# Tuning a Two-Helix Minibinder Against a UmuC Domain

The target, a bacterial UmuC domain-containing protein: MFALFDCNCFYISCERVFNPSLEGKPVVVLSNNDGCIVARSPEAKALGIPMGAPYHKYKQQLQNAGAIALSSNYELYGDLSHRFYDVLFASVPEVEIYSIDECFLDLSGFAHLGTDGMMGFCSELREKILKWTGIPTGVGIASTNRQFRTIALRR

The starting binder, 68 residues long: NREELYEALRELAREMQRINDEFMERFRELYDNGASDEEIDELRREFEESDDRFDEAWRNIMEDYRAQ

Backbone model:
Amino acid sequence: MFALFDCNCFYISCERVFNPSLEGKPVVVLSNNDGCIVARSPEAKALGIPMGAPYHKYKQQLQNAGAIALSSNYELYGDLSHRFYDVLFASVPEVEIYSIDECFLDLSGFAHLGTDGMMGFCSELREKILKWTGIPTGVGIASTNRQFRTIALRR
Amino acid sequence: NREELYEALRELAREMQRINDEFMERFRELYDNGASDEEIDELRREFEESDDRFDEAWRNIMEDYRAQ
């Protein structure tokens, strides 16, 4: 049994850690040199805002929706990813790192807890990650780690 | 050690920023020149492939750190 931990829209989640007023709003993260969109919150995706589009082309639509535009900060994203993994390394013996915000945990050493016990462990670990980093995560459980690839896609 | 990990991740983050900023300059040029939706979609696919390569680089750094 494997657990997939991931953060949907990781760059946006990182920005929200230090700016809680961004919760529930459409958020876009812009390139630093020309103002093109490098990341979109789910609310911004729902507005039809394409990846890579120039902000000025969509500015009116975004402003009408109460959206926030931020400059990208990749050192912040890397730092919070490192902190996310530090919590995992301290909490579980088997972490399979997949990306900046995605990993698989081998739960076979926890099988004695049963399904409910393993789910409770993952829930507690999710809460610990949120408490220590401010990053909300999703968890899926499957028999192999290959079943998670479609869950981990980002746009 | 932890300092070496931090330096490697910072270096990768800077490279990610530089490369993604270059992709966005290319997006801006396509939009400014009135490129077709298909041309823009092709660049989006290249950008997604670049993200996959960064995911792999991140994974390799973290795996090297854990192996020590």
């Amino acid at each position: 049994m494997f657990a997939l931990f991931d953060c949907n829209c990781f760059y946006i989640s990182c920005e929200r850690v230090f700016n809680p007023s961004l919760e529930g709003k459409p958020v876009v993260v812009l390139s630093n040199n020309d103002g093109c969109i490098v990341a979109r919150s789910p609310e911004a995706k729902a507005l039809g805002i394409p990846m890579g589009a120039p902000y000025h082309k969509y500015k009116q639509q975004l402003q009408n929706a109460g959206a926030i535009a931020l400059s990208s900060n990749y050192e912040l994203y890397g730092d919070l990813s490192h902190r996310f993994y530090d919590v995992l390394f301290a909490s579980v013996p088997e972490v399979e790192i997949y990306s900046i915000d995605e990993c698989f945990l081998d739960l076979s050493g926890f099988a004695h807890l049963g399904t409910d016990g393993m789910m409770g462990f993952c829930s507690e670990l999710r809460e610990k990650i949120l408490k220590w980093t401010g990053i909300p995560t999703g968890v899926g459980i499957a028999s192999t780690n290959r079943q998670f690839r479609t869950i981990a896609l980002r746009r | 050690n932890r300092e070496e990990l931090y330096e490697a991740l910072r270096e990768l983050a800077r490279e990610m920023q530089r490369i993604n900023d270059e992709f966005m300059e290319r997006f801006r040029e396509l939009y400014d020149n009135g490129a077709s939706d298909e041309e823009i979609d092709e660049l989006r696919r290249e950008f997604e492939e670049s993200d996959d390569r960064f995911d792999e680089a991140w994974r390799n750094i973290m795996e090297d750190y854990r192996a020590q």

The binder's first helix runs past the target's helical residues His82 and Tyr74 toward loops carrying Asn32 to Asp34 and Pro50 to Pro54. Its second helix returns from the target's Met51 toward the stretch from Val95 to Ile100 and the nearby Tyr85 and Phe89.

All structures and effects described here are computed predictions, untested by experiment. Each mutant is made from, and compared with, the best design so far, called the parent. Substitutions are always in the binder.

## 1. Arginine 28 to glutamate, arginine 66 to alanine

Arg28 hydrogen-bonds to the target's Asp34 backbone and rests on Cys36 and Pro54. Arg66 lies against the target's Phe89 and bonds to the Val95 backbone. These substitutions are predicted to disfavor binding, and the parent stays.

No reliable pose emerges. Neither new side chain can donate a hydrogen bond, and glutamate may repel the target's Asp34, but their effects cannot be separated.

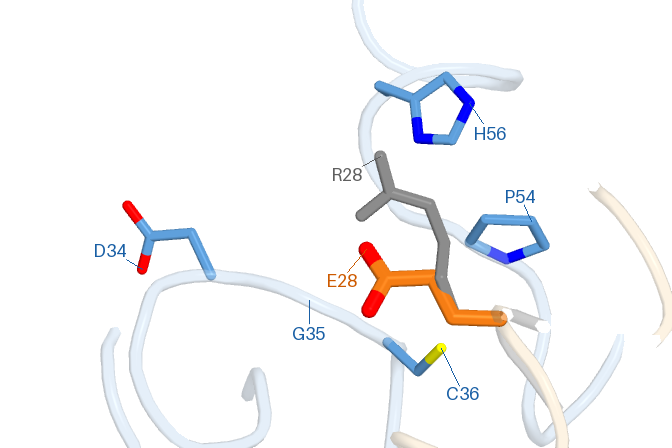
Arginine 28 to glutamate near the target's Asp34 and Pro54, with the old side chain gray, the new one orange and target residues blue. Dashes in these pictures mark polar contacts in a single prediction; the description keeps to bonds found in a majority of the models.

## 2. Asparagine 20 to serine, arginine 59 to glutamate

Asn20 touches and hydrogen-bonds to the target's Tyr74. Arg59 lies along the target's Ile97 and Tyr98, bonding to the latter's backbone. Applied to the parent, the pair is expected to disfavor binding and is dropped.

The binder's placement becomes uncertain. Serine may be too short to reach, and glutamate cannot replace arginine as a donor.

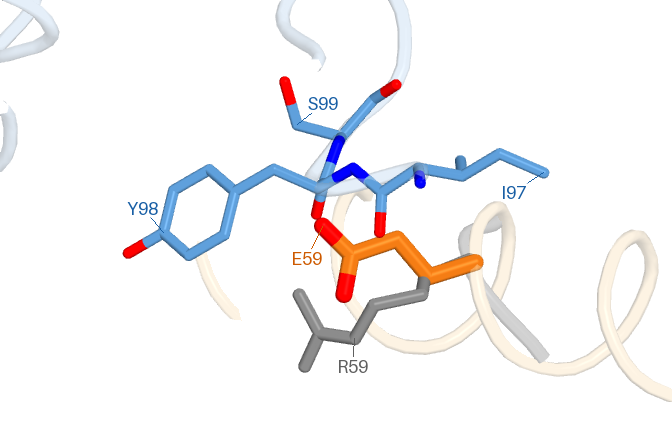
Arginine 59 to glutamate, overlaid on the parent's pose beside the target's Ile97, Tyr98 and Ser99.

## 3. Tyrosine 31 to tryptophan, arginine 66 to phenylalanine

Tyr31 covers the target's Ala53 and Pro54, while Arg66 meets the target's Phe89 and Val95. The modelled hold on the target is looser, so the parent remains.

With no dependable structure, the cause is open: tryptophan may fit the loop poorly, or phenylalanine's inability to bond to the backbone may matter.

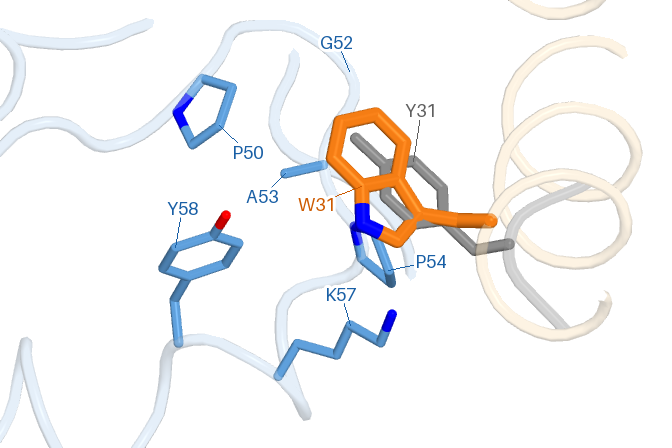
Tyrosine 31 to tryptophan near the target's Ala53, Pro54 and Lys57.

## 4. Phenylalanine 27 to leucine, arginine 28 to tryptophan

Phe27 sits against the target's Gly52, and Arg28 spans the target's Asp34, Cys36 and Pro54. These changes render the binder less sticky in the prediction and are discarded.

The complex is not reliably modelled. Leucine may cover the exposed glycine less well than a flat ring, while tryptophan sacrifices arginine's charge and flexibility.

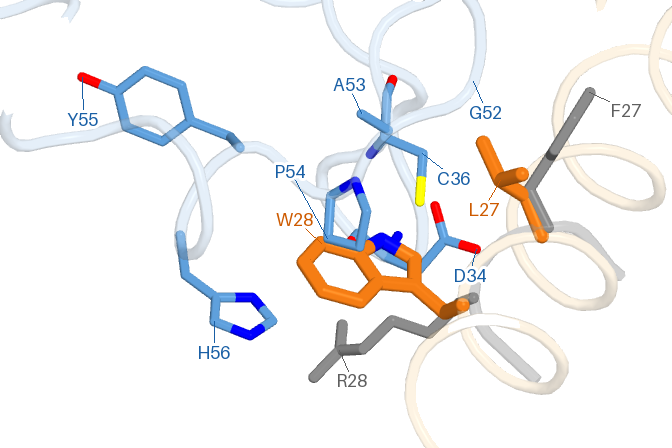
Arginine 28 to tryptophan and phenylalanine 27 to leucine, overlaid on the parent's pose near the target's Asp34, Gly52 and Pro54.

## 5. Aspartate 21 to tyrosine, arginine 66 to alanine

Asp21 hydrogen-bonds to the target's Asn32 backbone, and Arg66 engages the target's Phe89 and Val95. The substitutions are computed to disfavor binding and are not kept.

The pose is again unresolved. Tyrosine could crowd the loop, though Ala66, shared with mutant 1, is also a suspect.

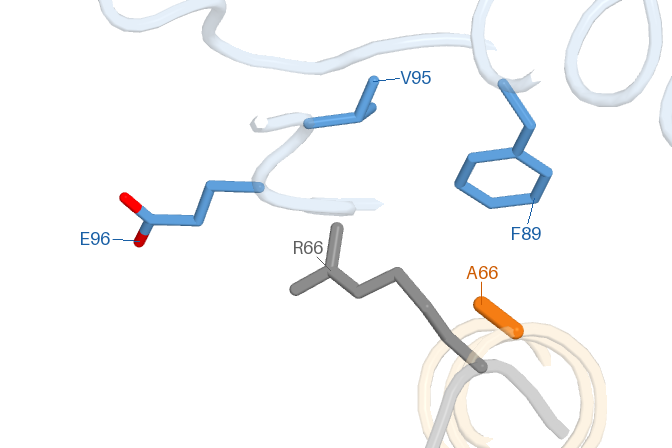
Arginine 66 to alanine beside the target's Phe89, Val95 and Glu96.

## 6. Arginine 2 to alanine

Arg2, at the start of the first helix, forms a salt bridge with the target's Asp86. Applied to the parent, this substitution is predicted to be about binding-neutral, and the parent stands.

Ala2 makes no lasting target contact. The bridge seems dispensable, perhaps because water competes well for charges at an interface's edge.

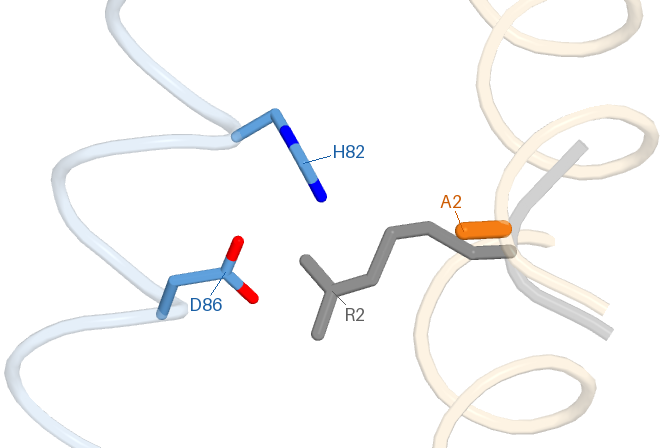
Arginine 2 to alanine near the target's His82 and Asp86.

## 7. Methionine 24 to arginine, tyrosine 31 to valine

Met24 nestles among the target's Ser31, Cys36, Ile37, Val38 and Gly52. Tyr31 rests on the target's Ala53 and Pro54. The expected grip is looser, and both changes are rejected.

No trustworthy pose results. Arginine would put a charge in a largely nonpolar hollow, and valine lacks tyrosine's reach; either could be responsible.

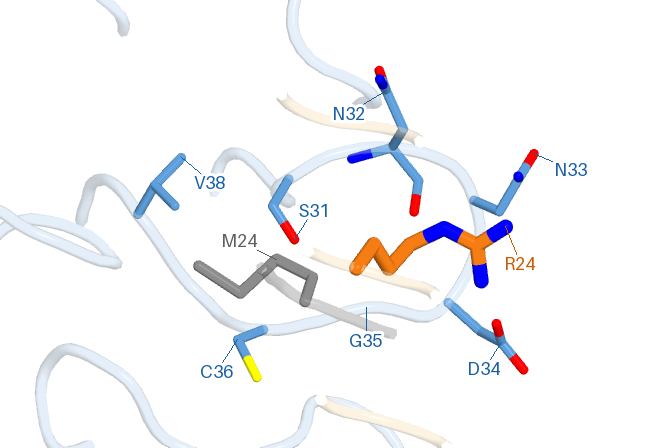
Methionine 24 to arginine near the target's Ser31, Cys36 and Val38.

## 8. Alanine 13 to methionine, glutamine 17 to glutamate

Ala13 touches the target's Tyr74 and Glu75, and Gln17 also leans on that tyrosine. Together, the substitutions render the binder far stickier in the model. This mutant becomes the parent.

Met13 reaches the target's Tyr74, Tyr77, Gly78 and Ile100, plausibly filling space that alanine leaves empty. Glu17 stays against the target's Tyr74 and adds a hydrogen bond to Asn32. Both may contribute. The gain comes despite losing the salt bridges from the binder's Arg2 and Arg14 and a hydrogen bond from its Trp58.

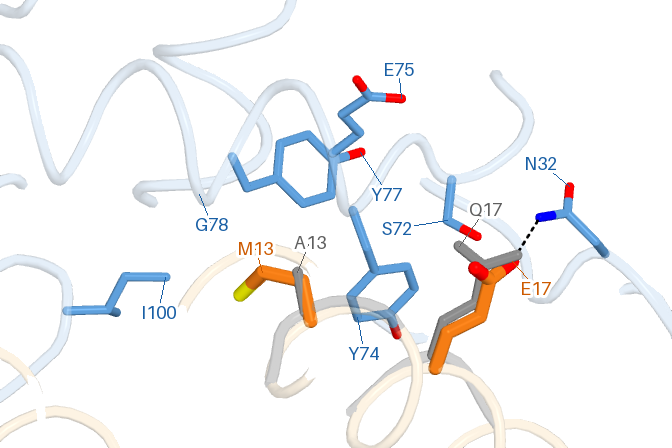
Alanine 13 to methionine and glutamine 17 to glutamate among the target's Asn32, Tyr74, Tyr77, Gly78 and Ile100.

## 9. Tyrosine 6 to phenylalanine, methionine 13 to tyrosine

Tyr6 lies against the target's His82, and Met13 occupies the pocket between the target's Tyr74 and Ile100. This pair is predicted to disfavor binding strongly, so the parent is retained.

Phe6 keeps the target's His82 and adds Asp79. Tyr13 trades the target's Tyr74 for Ser81, and the binder's Asn20 also loses its packing with that tyrosine. A rigid ring may suit the pocket less than flexible methionine, although Phe6 cannot be excluded.

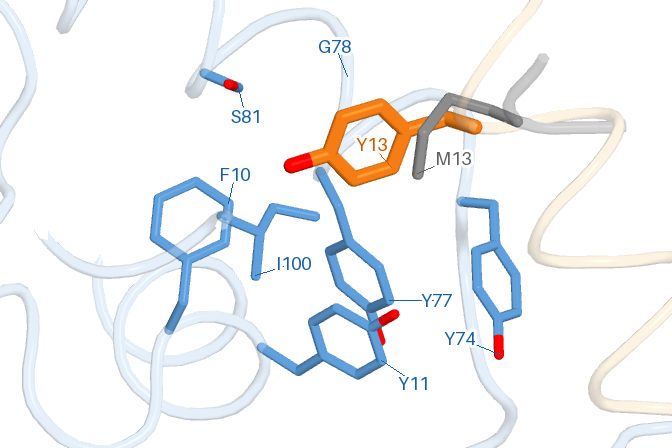
Methionine 13 to tyrosine among the target's Tyr74, Tyr77, Gly78, Ser81 and Ile100.

## 10. Glutamate 22 to alanine, arginine 28 to lysine

Glu22 has no stable target contact. In this parent, Arg28 bonds to the target's Asp34 backbone and touches Asp34, Pro54 and His56. The pair is computed to be roughly binding-neutral and is not adopted.

Ala22 stays clear of the target. Lys28 touches only the target's Asp34, while the binder's Asp21 moves from the target's Asn33 to Asn32. A flexible positive side chain may be enough here, even without the backbone bond.

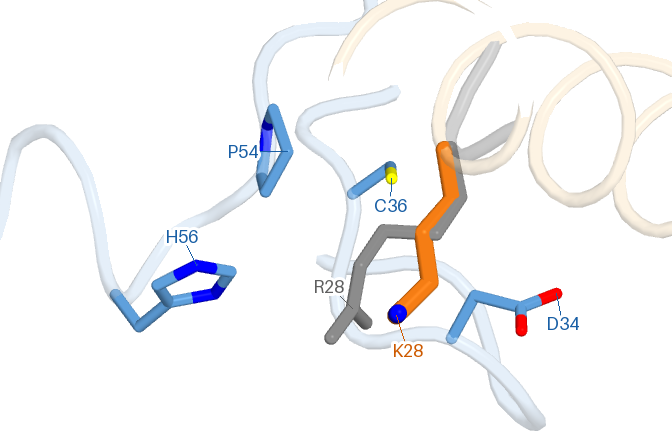
Arginine 28 to lysine near the target's Asp34, Pro54 and His56.

## 11. Tyrosine 31 to glutamate

Tyr31 now lies across the target's Ala53, Pro54 and Lys57. With this change, the predicted hold is looser, and tyrosine stays.

Glu31 hydrogen-bonds to the target's His56, but the binder shifts, and its Met13 loses the target's Tyr77, Gly78 and Ile100. This lone substitution suggests that the ring helps seat the whole helix, including distant contacts.

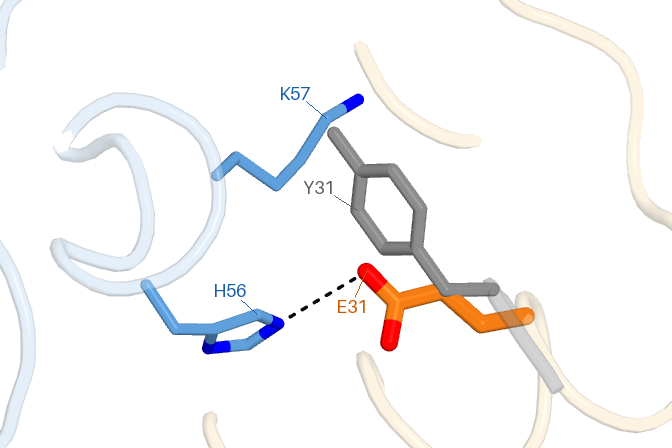
Tyrosine 31 to glutamate near the target's His56 and Lys57, with the old binder overlaid on the new pose.

## 12. Tyrosine 31 to leucine, arginine 66 to lysine

Tyr31 covers the target's Ala53, Pro54 and Lys57, while Arg66 contacts the target's Phe89 and Val95. These substitutions render the modelled binder much less sticky and are abandoned.

No convincing pose is found. Given the earlier changes at position 31, nonpolar character alone may not replace tyrosine's shape, though this mutant cannot apportion blame.

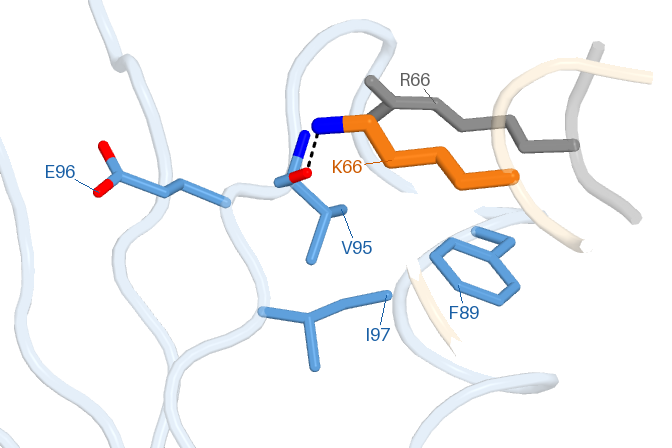
Arginine 66 to lysine near the target's Phe89, Val95 and Ile97.

## 13. Glutamate 63 to aspartate, arginine 66 to lysine

Glu63 grazes the target's Ile97. Arg66 rests on the target's Phe89 and bonds to the Val95 backbone. The predicted influence on binding is about neutral, leaving the parent in place.

Asp63 loses contact, and Lys66 keeps the backbone bond without touching the target's Phe89. A long donor apparently suffices at position 66, which points to Leu31 as the likelier problem in mutant 12.

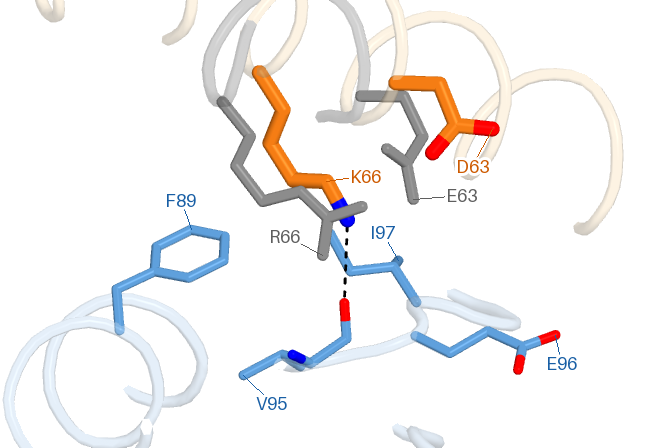
Arginine 66 to lysine and glutamate 63 to aspartate near the target's Phe89, Val95 and Ile97.

## 14. Arginine 28 to lysine, arginine 59 to lysine

Arg28 bonds to the target's Asp34 backbone and touches Pro54 and His56. Arg59 lies on the target's Ile97 and Tyr98, bonding to the latter's backbone. Applied to the parent, the pair is modelled as nearly binding-neutral and is not carried forward.

Lys28 retains only the target's Asp34, and Lys59 only Ile97. Both backbone bonds disappear, so charge and length may matter more than those bonds. The binder's Asp21 again bonds to the target's Asn32, possibly compensating.

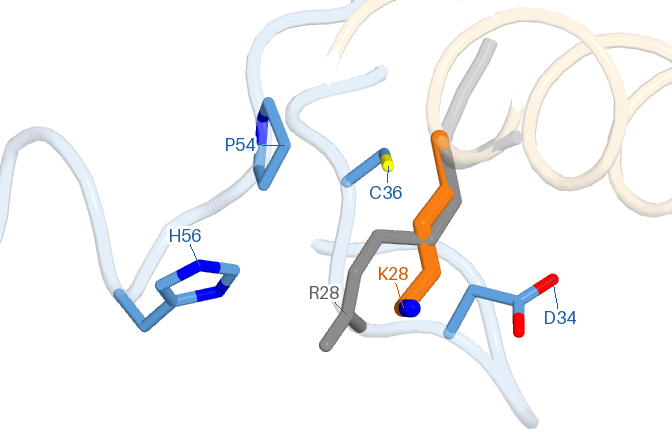
Arginine 28 to lysine beside the target's Asp34, Cys36, Pro54 and His56.

## 15. Aspartate 51 to asparagine, tryptophan 58 to phenylalanine

Asp51 makes no persistent target contact. Trp58 touches the target's Ser81, Ser99 and Ile100 and bonds to the Ser99 backbone. The computed hold is tighter, and this mutant becomes the parent.

Phe58 gives up the bond and the target's Ser81 but gains Tyr85 and Ile97, suggesting that the smaller ring fits this nonpolar patch better. The salt bridge from the binder's Arg2 returns. Asn51 remains out of contact, yet removing its charge could contribute.

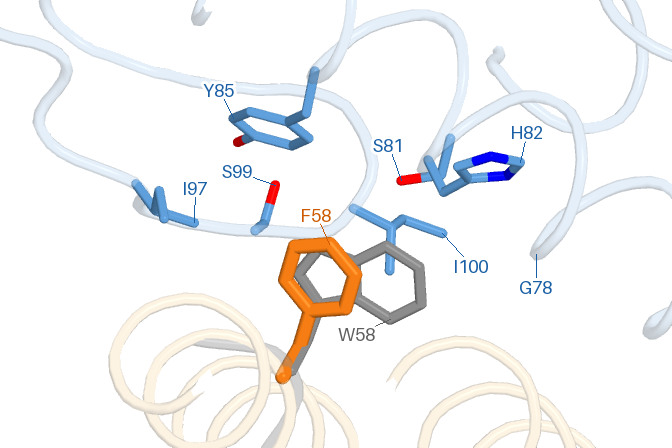
Tryptophan 58 to phenylalanine among the target's Ser81, Tyr85, Ile97, Ser99 and Ile100.

## 16. Aspartate 32 to leucine, glutamate 63 to glutamine

Asp32 has no regular target contact, and Glu63 only brushes the target's Ile97. These changes are expected to make the binder less sticky, so the parent stays.

Neither new residue steadily touches the target. The binder's Asp21 and Arg28 lose hydrogen bonds to the target's Asn33 and Asp34, respectively. The effect seems indirect, and the contacts do not reveal its cause.

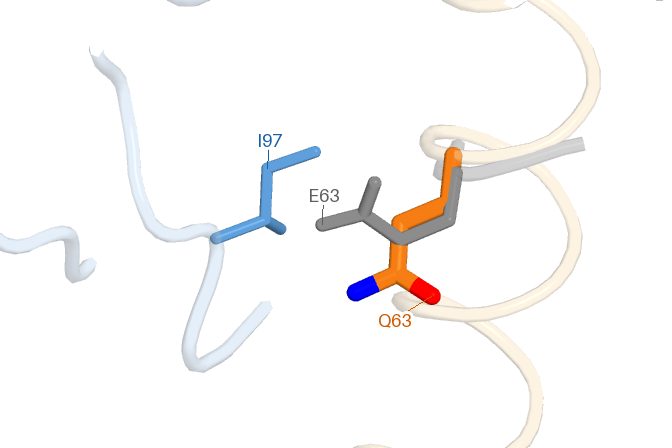
Glutamate 63 to glutamine near the target's Ile97.

## 17. Phenylalanine 47 to tryptophan

Phe47, on the second helix, rests against the target's Met51. The substitution is predicted to favor binding, making this mutant the parent.

Trp47 keeps that contact and reaches the target's Val38, so the larger ring probably covers more nonpolar surface. Farther away, the binder's Tyr65 gains a hydrogen bond to the target's Asp86.

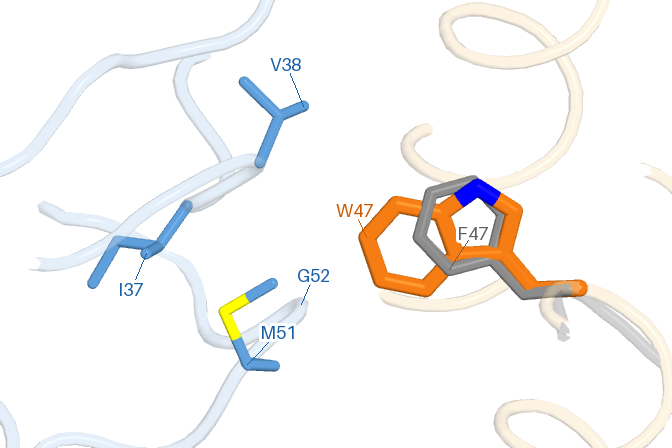
Phenylalanine 47 to tryptophan near the target's Val38 and Met51.

## 18. Leucine 5 to histidine, aspartate 21 to asparagine

Leu5 touches the target's His82. Asp21 lies against the target's Asn33 and bonds to it through the binder's backbone. Applied to the parent, the pair is computed to favor binding and is kept.

His5 adds a hydrogen bond to the target's His82, which the binder's Leu9 and Met62 now also touch. Asn21 preserves aspartate's contacts while shedding a negative charge near the target's Asp34. Either change could explain the gain.

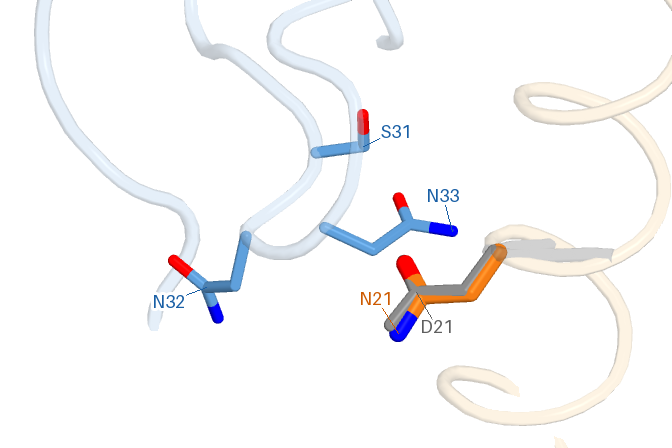
Aspartate 21 to asparagine beside the target's Ser31, Asn32 and Asn33.

## What the target wants

Mutant 18 is the best design overall, with a confidently modelled interface and predicted binding far better than the start's. It carries His5, Met13, Glu17, Asn21, Trp47, Asn51 and Phe58.

Its sequence: NREEHYEALRELMREMERINNEFMERFRELYDNGASDEEIDELRREWEESNDRFDEAFRNIMEDYRAQ

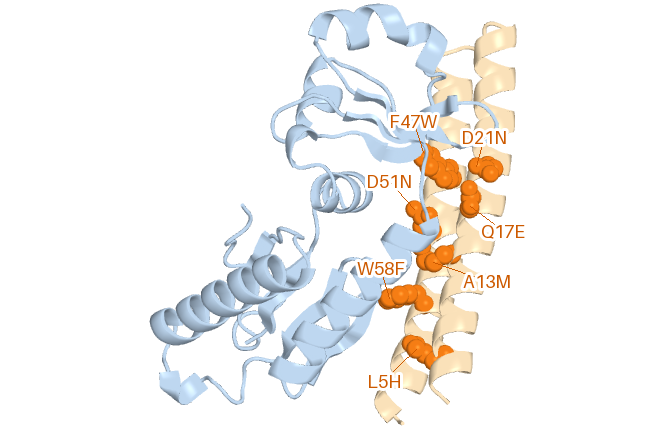
The final complex, with the target pale blue, the binder pale orange and side chains that differ from the start as orange spheres.

The predictions favor nonpolar side chains sized to each patch: flexible Met13 between the target's Tyr74 and Ile100, broad Trp47 over its Val38 and Met51, and compact Phe58 against its Tyr85 and Ile97. They also favor keeping Tyr31 on the target's Pro54 loop and, less certainly, Met24 near its Val38 and Phe27 on its Gly52. Among these positions, only 31 and 47 were changed alone.

Around that packing, the favored design places polar residues: His5 at the target's His82, Glu17 at its Asn32, Asn20 at its Tyr74 and Asn21 at its Asn33. Binder positions 28, 59 and 66 appear to suit long, positive side chains, with lysine tolerated in place of arginine, while the Arg2 salt bridge seems optional.

The predictions argue against replacing the binder's Tyr31. More tentatively, because the evidence comes from paired substitutions, they disfavor tyrosine at 13 or 21, arginine at 24, and loss of positive charge at 28, 59 or 66. Even residues with little target contact deserve care, as positions 32 and 63 suggest.